# Side-chain swaps in a minibinder against a helix-turn-helix protein

The binder covers a mostly helical surface of its target, a helix-turn-helix protein, where charged and polar side chains lie beside nonpolar ones. No design here has been made or assayed: all structures and binding outcomes are computed.

Target sequence: MSEGQAEKQERAQGEAGESRGALGGGGSGGGGSGGGGSAVGGGGGGRGAGGGSVRLDGGLLRALAHPMRNRIVGLLRVYGPQTATTLAGRLGVNTGATSYHLRQLADAGLVVEDADRGNARDRWWKAAHQGTEFDAAEMLQSEPELALGFLHGIGQTYAENMFRAIDEWQTLEPEWREATLLSDYVFHLTAAELKAMMTEVTAVLDKYRADLTAPMPEGASQVSVQLQAYRRDLG

Starting binder, 73 residues: NYKRYYFIGMIIILADLADDVINKDGSDEDYEVVLEELEELLEELDDAGDKELYKEAYKIKEEFKEKYEEAKQ

The binder's first helix meets the target around Arg62 to Pro67 and Glu145 to Gly153. Its second helix lies along target Ala97 to Arg103 and also reaches His66. Each variant is compared with the parent sequence, the best design up to that point. All swaps are in the binder.

## 1. Ile13Tyr

With Ile13Tyr, the binder is predicted to end up binding far worse. In the parent, Ile13 on the first helix rests against target Ala65, His66 and Leu146. The variant has no reliable placement, which suggests that a large aromatic ring fits this site poorly.

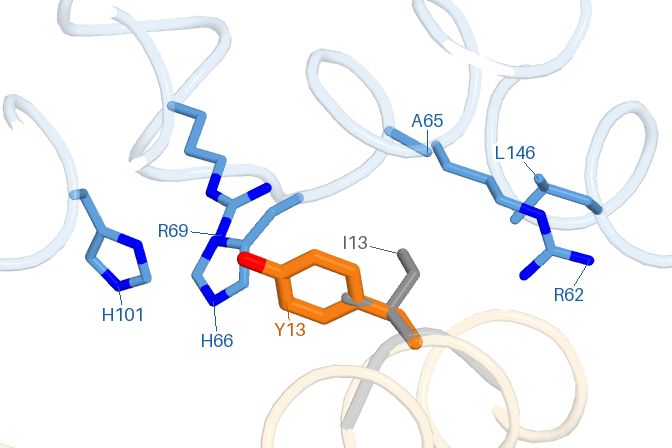
Ile13Tyr laid onto the parent's pose near target Ala65, His66 and Leu146, with the old side chain gray, the new one orange and target residues blue. In every panel, a dashed line is a polar contact in that particular model; some don't hold up in repeat predictions, and the text doesn't count them.

## 2. Leu17Phe and Glu37Tyr

If Leu17Phe and Glu37Tyr are made, the parent is expected to remain the better binder. Leu17 only grazes the target, while Glu37 on the second helix hydrogen-bonds to target His66 and His101. Losing that carboxylate may matter, but the variant's position is too uncertain to tell.

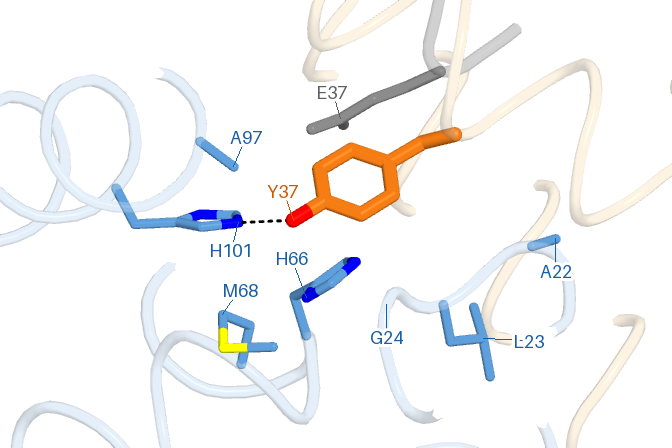
Glu37Tyr with target His66, Ala97 and His101.

## 3. Ile12Met and Asp30Trp

Ile12Met and Asp30Trp make the predicted hold on the target much looser. Ile12 lies against target Glu145, and Asp30 touches target Tyr100 and forms a salt bridge with Arg103. Tryptophan cannot supply that charge, although no dependable complex emerges to apportion the loss.

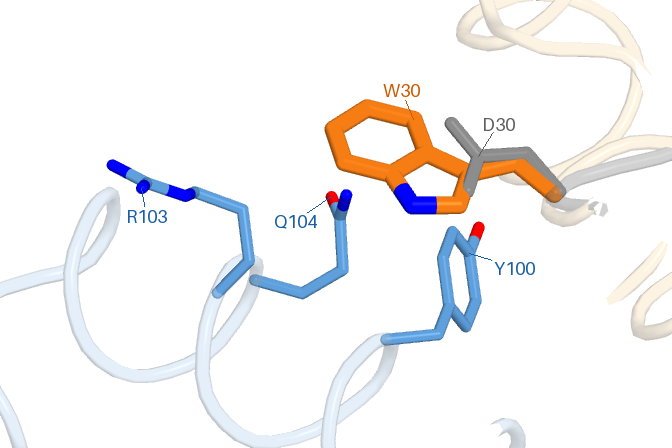
Asp30Trp with target Tyr100, Arg103 and Gln104.

## 4. Ile13Val and Asp16Trp

With Ile13Val and Asp16Trp, the binder likely ranks below the parent. The shorter Val13 keeps target Ala65 and His66 but loses Leu146. Trp16 gives up the salt bridge to target Arg62 and finds no lasting partner. Either loss could contribute.

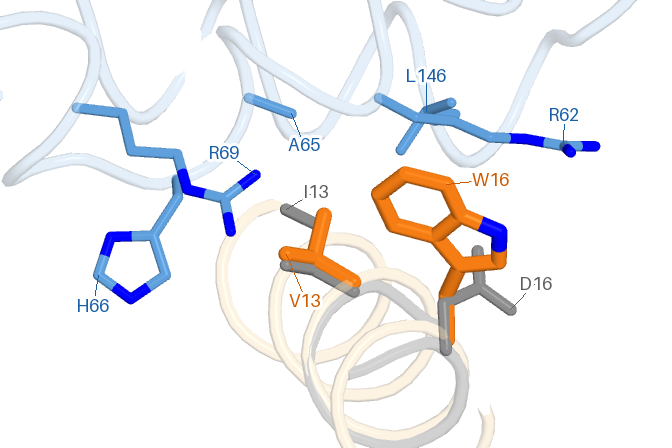
Ile13Val and Asp16Trp with target Arg62, Ala65, His66 and Leu146.

## 5. Asp30Ser and Val33Leu

After Asp30Ser and Val33Leu, the binder is predicted to bind worse. Serine removes the charge facing target Arg103, and leucine adds bulk where Val33 meets target Ala97 and Tyr100. The new contacts cannot be modelled with confidence.

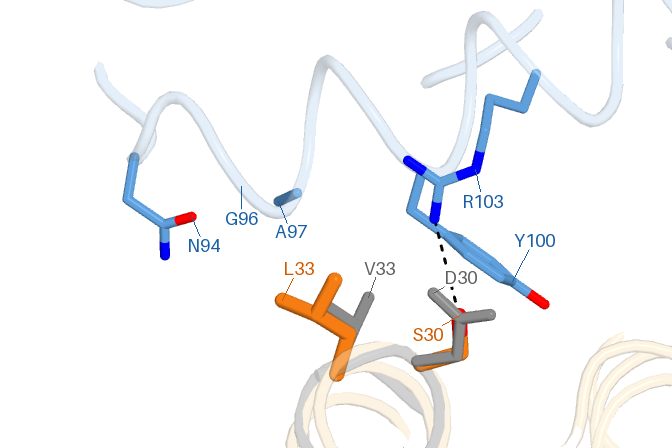
Asp30Ser and Val33Leu with target Ala97, Tyr100 and Arg103.

## 6. Ile13Gln and Leu17Trp

Given Ile13Gln and Leu17Trp, the parent is expected to be by far the better binder. Glutamine brings a polar amide to the spot beside target Ala65 and Leu146, while tryptophan enlarges a residue near target Arg69 and Tyr100. Either may fit badly, and the binding geometry is unresolved.

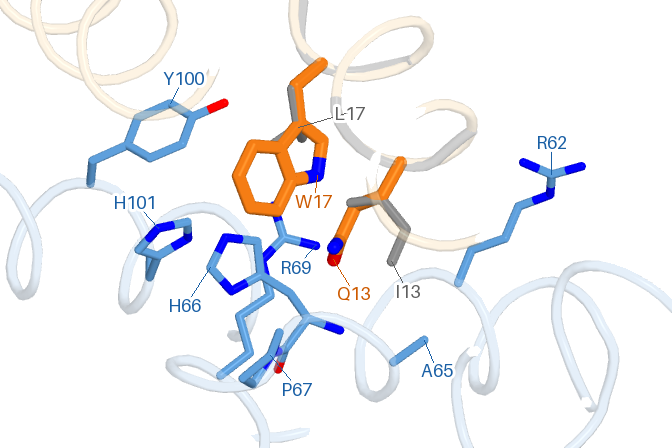
Ile13Gln and Leu17Trp laid onto the parent's pose near target Ala65, His66, Arg69 and Tyr100.

## 7. Glu37Asp

Glu37Asp loosens the predicted hold. Asp37 keeps the hydrogen bond to target His66 but loses the one to His101, and a new contact between binder Leu17 and target Arg69 does not compensate. Aspartate has the same charge but seems too short to span both histidines.

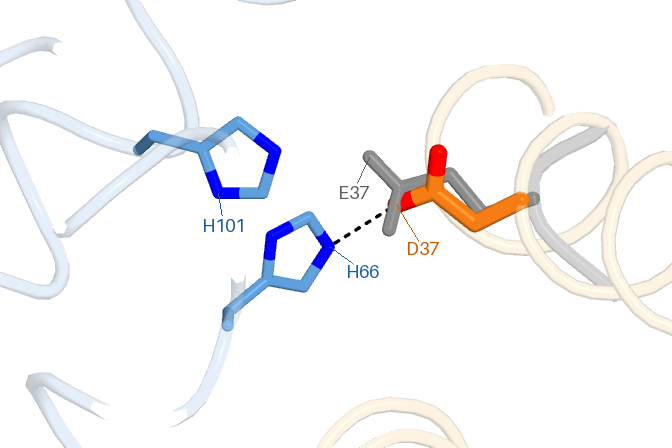
Glu37Asp with target His66 and His101.

## 8. Tyr6Phe and Gly9Met

With Tyr6Phe and Gly9Met, the binder likely ranks above the parent. Phe6 retains the tyrosine's contacts with target Pro67 and Gly153. Gly9 hardly reaches the target, whereas Met9 nestles among target Ala65, Leu146, Gly149 and Phe150.

Filling this nonpolar space plausibly explains the gain, though neither swap is tried alone. Both are carried forward, and in this new parent binder Ile13 no longer contacts target Leu146.

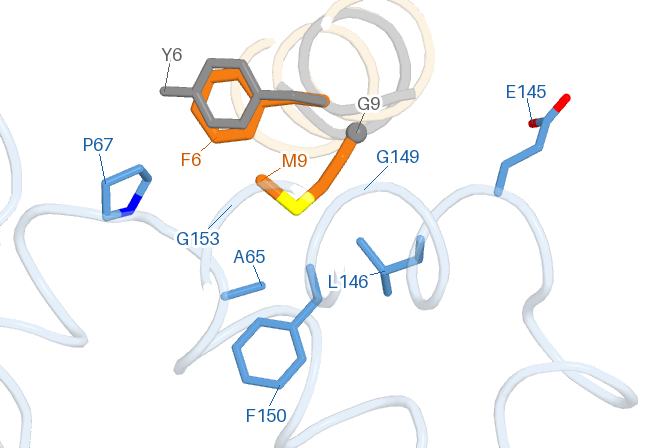
Tyr6Phe and Gly9Met with target Ala65, Pro67, Leu146, Gly149, Phe150 and Gly153.

## 9. Ile13Ala

Ile13Ala leaves the binder with far worse predicted binding. A methyl group replaces the branched chain against target Ala65 and His66, and no trustworthy placement results. Since tyrosine also fares badly, the site appears to need a particular size and shape.

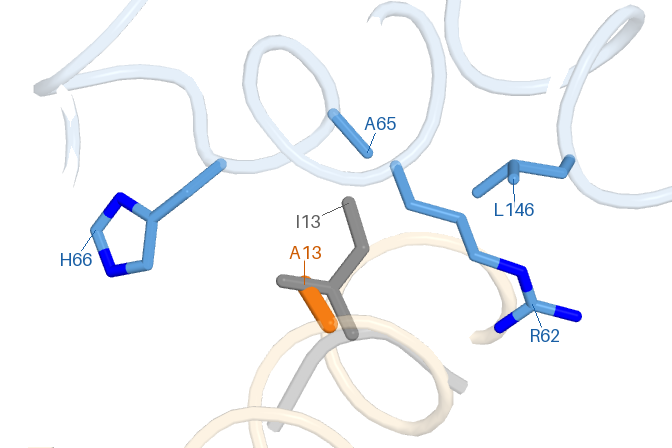
Ile13Ala with target Arg62, Ala65, His66 and Leu146.

## 10. Ile13Leu and Asp30Val

If Ile13Leu and Asp30Val go ahead, the parent is expected to bind far better than the variant. Leu13 adds target Arg62 and Leu146 to its contacts, but Val30 keeps only target Tyr100, losing the Arg103 salt bridge.

Binder Val33 and Val34 also lose target Tyr100, and binder Glu37 loses its bond to His101. The second helix seems to be unseated, and either swap could be responsible.

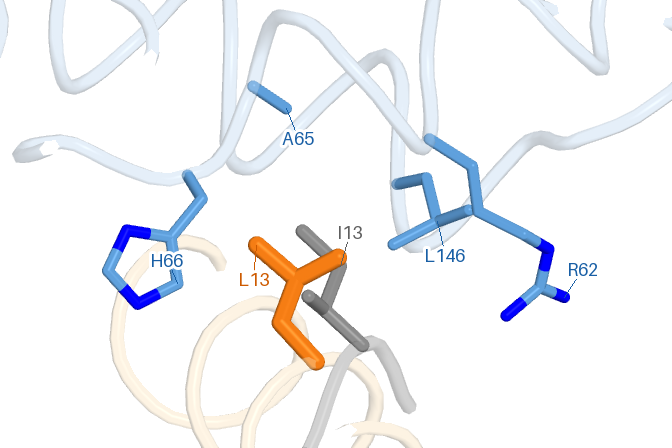
Ile13Leu with target Arg62, Ala65, His66 and Leu146.

## 11. Ile12Gln and Asp30Val

Ile12Gln and Asp30Val leave the computed hold much looser. The residue against target Glu145 becomes polar, the charge facing target Arg103 disappears, and the variant cannot be placed reliably. Losing Asp30 is a recurring suspect, but always alongside another swap.

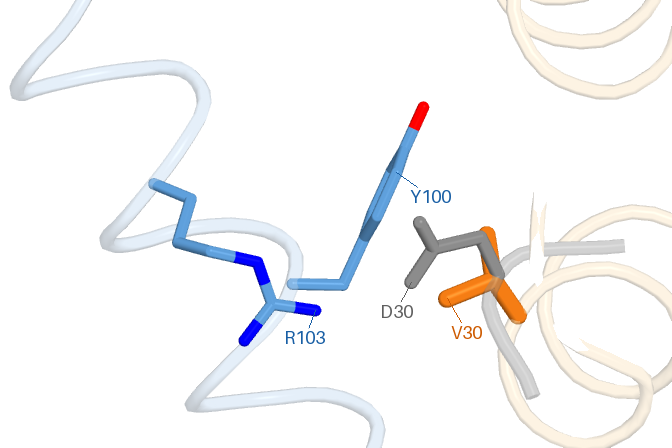
Asp30Val with target Tyr100 and Arg103.

## 12. Tyr2Glu and Tyr5Pro

With Tyr2Glu and Tyr5Pro, the binder likely ranks above the parent. Glu2, in the opening loop, keeps the backbone hydrogen bond to target His152 but loses the tyrosine's packing there. Pro5 still meets target Leu148 and His152.

The contacts do not explain the gain, although proline is often well tolerated at the start of a helix. Both swaps join the parent sequence.

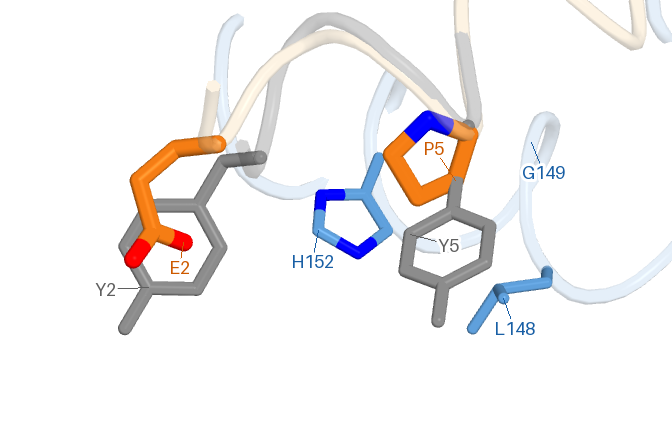
Tyr2Glu and Tyr5Pro with target Leu148, Gly149 and His152.

## 13. Leu17Asp

With Leu17Asp, the binder is predicted to end up binding far better. Leu17 only brushes target His66, Arg69, Tyr100 and His101. Asp17 forms a salt bridge with Arg69 and a hydrogen bond to Tyr100, and binder Lys24 gains a salt bridge with target Asp107.

A carboxylate appears to suit this polar, positively charged patch much better than a hydrocarbon does. The swap is carried forward.

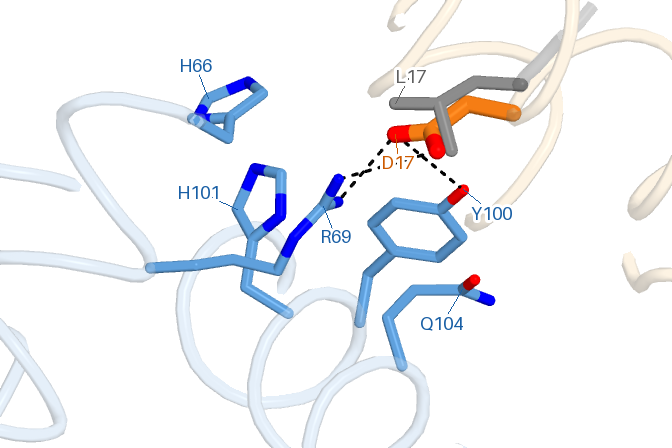
Leu17Asp with target His66, Arg69, Tyr100 and His101.

## 14. Glu2Gln and Leu14Glu

If Glu2Gln and Leu14Glu are made, the variant is expected to roughly match the parent as a binder. Gln2 preserves the backbone bond to target His152. Glu14 hydrogen-bonds to target His66, which Leu14 scarcely reaches, but the extra bond brings no evident net gain. The parent is retained.

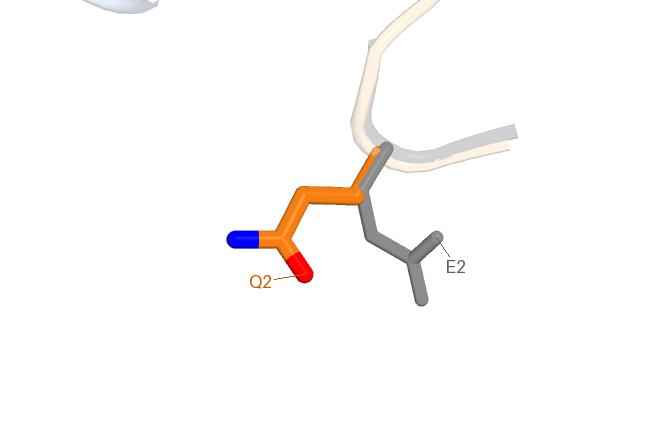
Glu2Gln, with no target residue close enough to be drawn.

## 15. Met9Ser and Glu37Tyr

Met9Ser and Glu37Tyr make the predicted hold much looser. Ser9 keeps target Leu146 and Gly149 but loses Ala65 and Phe150, probably leaving nonpolar space unfilled. Tyr37 lies against both target histidines, His66 and His101, yet hydrogen-bonds only to His101. Binder Glu29 also loses its contact with target Gly96. Both swaps may contribute.

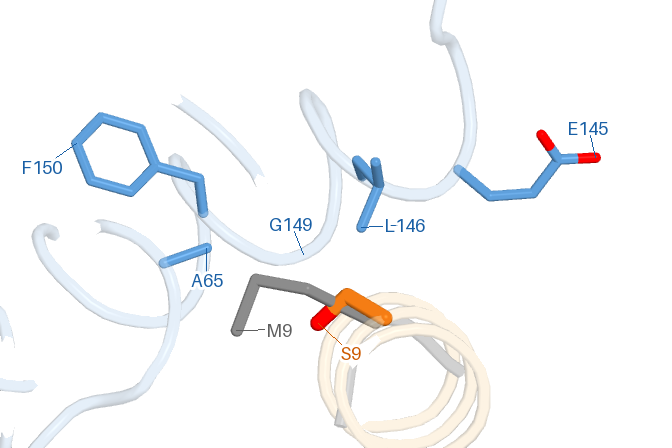
Met9Ser with target Ala65, Leu146, Gly149 and Phe150.

## 16. Glu37Gln

With Glu37Gln, the binder likely ranks below the parent. Gln37 still hydrogen-bonds to target His66 and His101, so no missing bond explains the decline. Together with the aspartate result, this suggests that the position needs both glutamate's charge and its length.

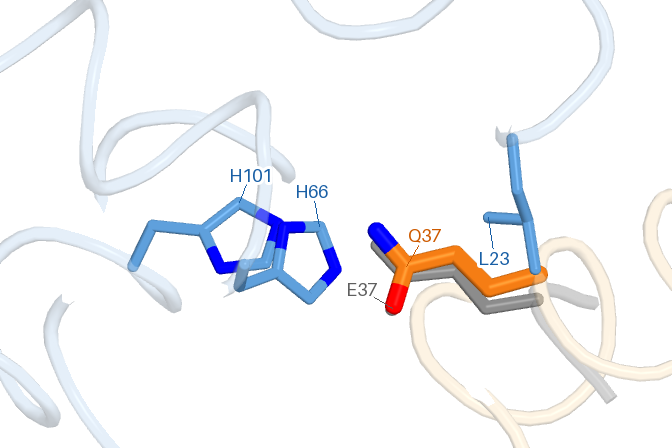
Glu37Gln with target His66 and His101.

## 17. Ile13Phe and Val33Pro

After Ile13Phe and Val33Pro, the binder is predicted to bind far worse. Phenylalanine may crowd target Ala65 and His66, and proline may distort the second helix where Val33 meets target Ala97 and Tyr100. No convincing complex is available to check either idea.

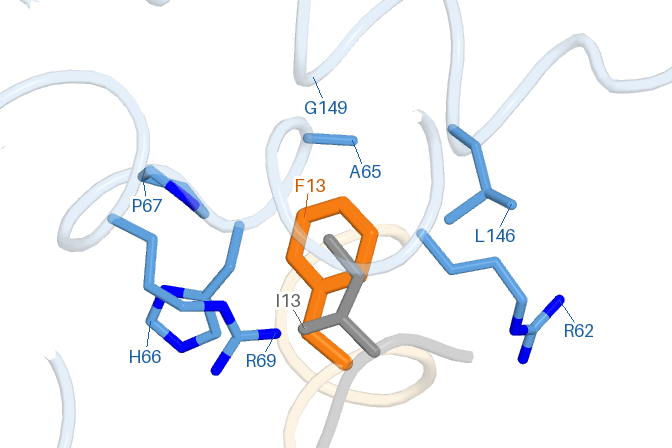
Ile13Phe with target Ala65, His66 and Leu146.

## 18. Asp20Glu and Glu37Ala

Given Asp20Glu and Glu37Ala, the parent is expected to remain the better binder. Glu20, like Asp20, only skims target Gln104. Ala37 loses the bonds to target His66 and His101, and binder Asp17 loses its bond to target Tyr100. The alanine is the likelier cause, in line with the other swaps there.

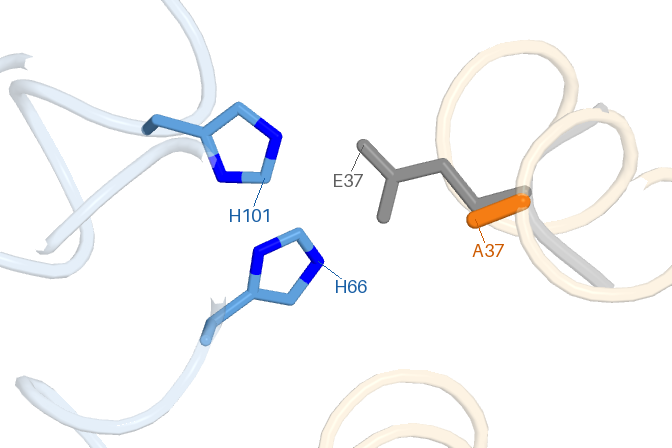
Glu37Ala with target His66 and His101.

## The resulting design

The best design combines Tyr2Glu, Tyr5Pro, Tyr6Phe, Gly9Met and Leu17Asp. It is predicted to bind far better than the starting binder, and its interface is modelled with confidence.

Final binder: NEKRPFFIMMIIILADDADDVINKDGSDEDYEVVLEELEELLEELDDAGDKELYKEAYKIKEEFKEKYEEAKQ

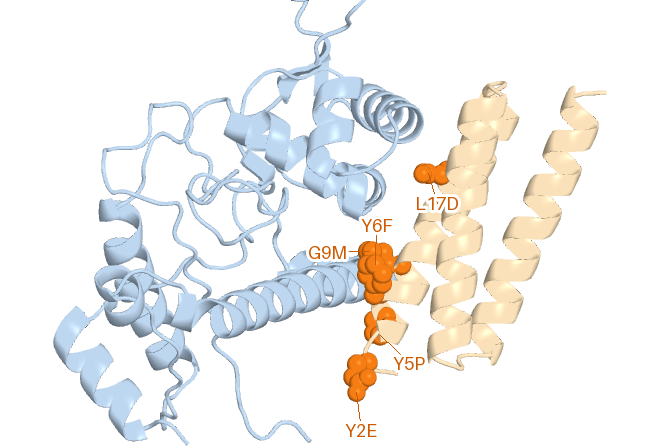
The whole final complex, with the target pale blue, the binder pale orange and side chains that differ from the start as orange spheres.

## What this target wants from a binder

The predictions favor a closely fitted nonpolar face on the binder's first helix. Met9 fills the space by target Ala65, Leu146 and Phe150, supported by binder Phe6, Met10 and Ile12. At position 13, isoleucine outranks every variant that replaces it, with tyrosine and alanine each costly alone.

They also favor acidic side chains opposite the target's arginines and histidines. The clearest cases are binder Asp17, facing Arg69 and Tyr100, and binder Glu37, spanning His66 and His101. Binder Asp16 and Asp30 pair with target Arg62 and Arg103 and look worth keeping, as does binder Val33 against Ala97 and Tyr100, though the evidence comes only from paired swaps.

The predictions argue against resizing position 13, shortening or neutralizing Glu37, and trading salt bridges for hydrophobic bulk. Position 2, which bonds through its backbone, appears more tolerant.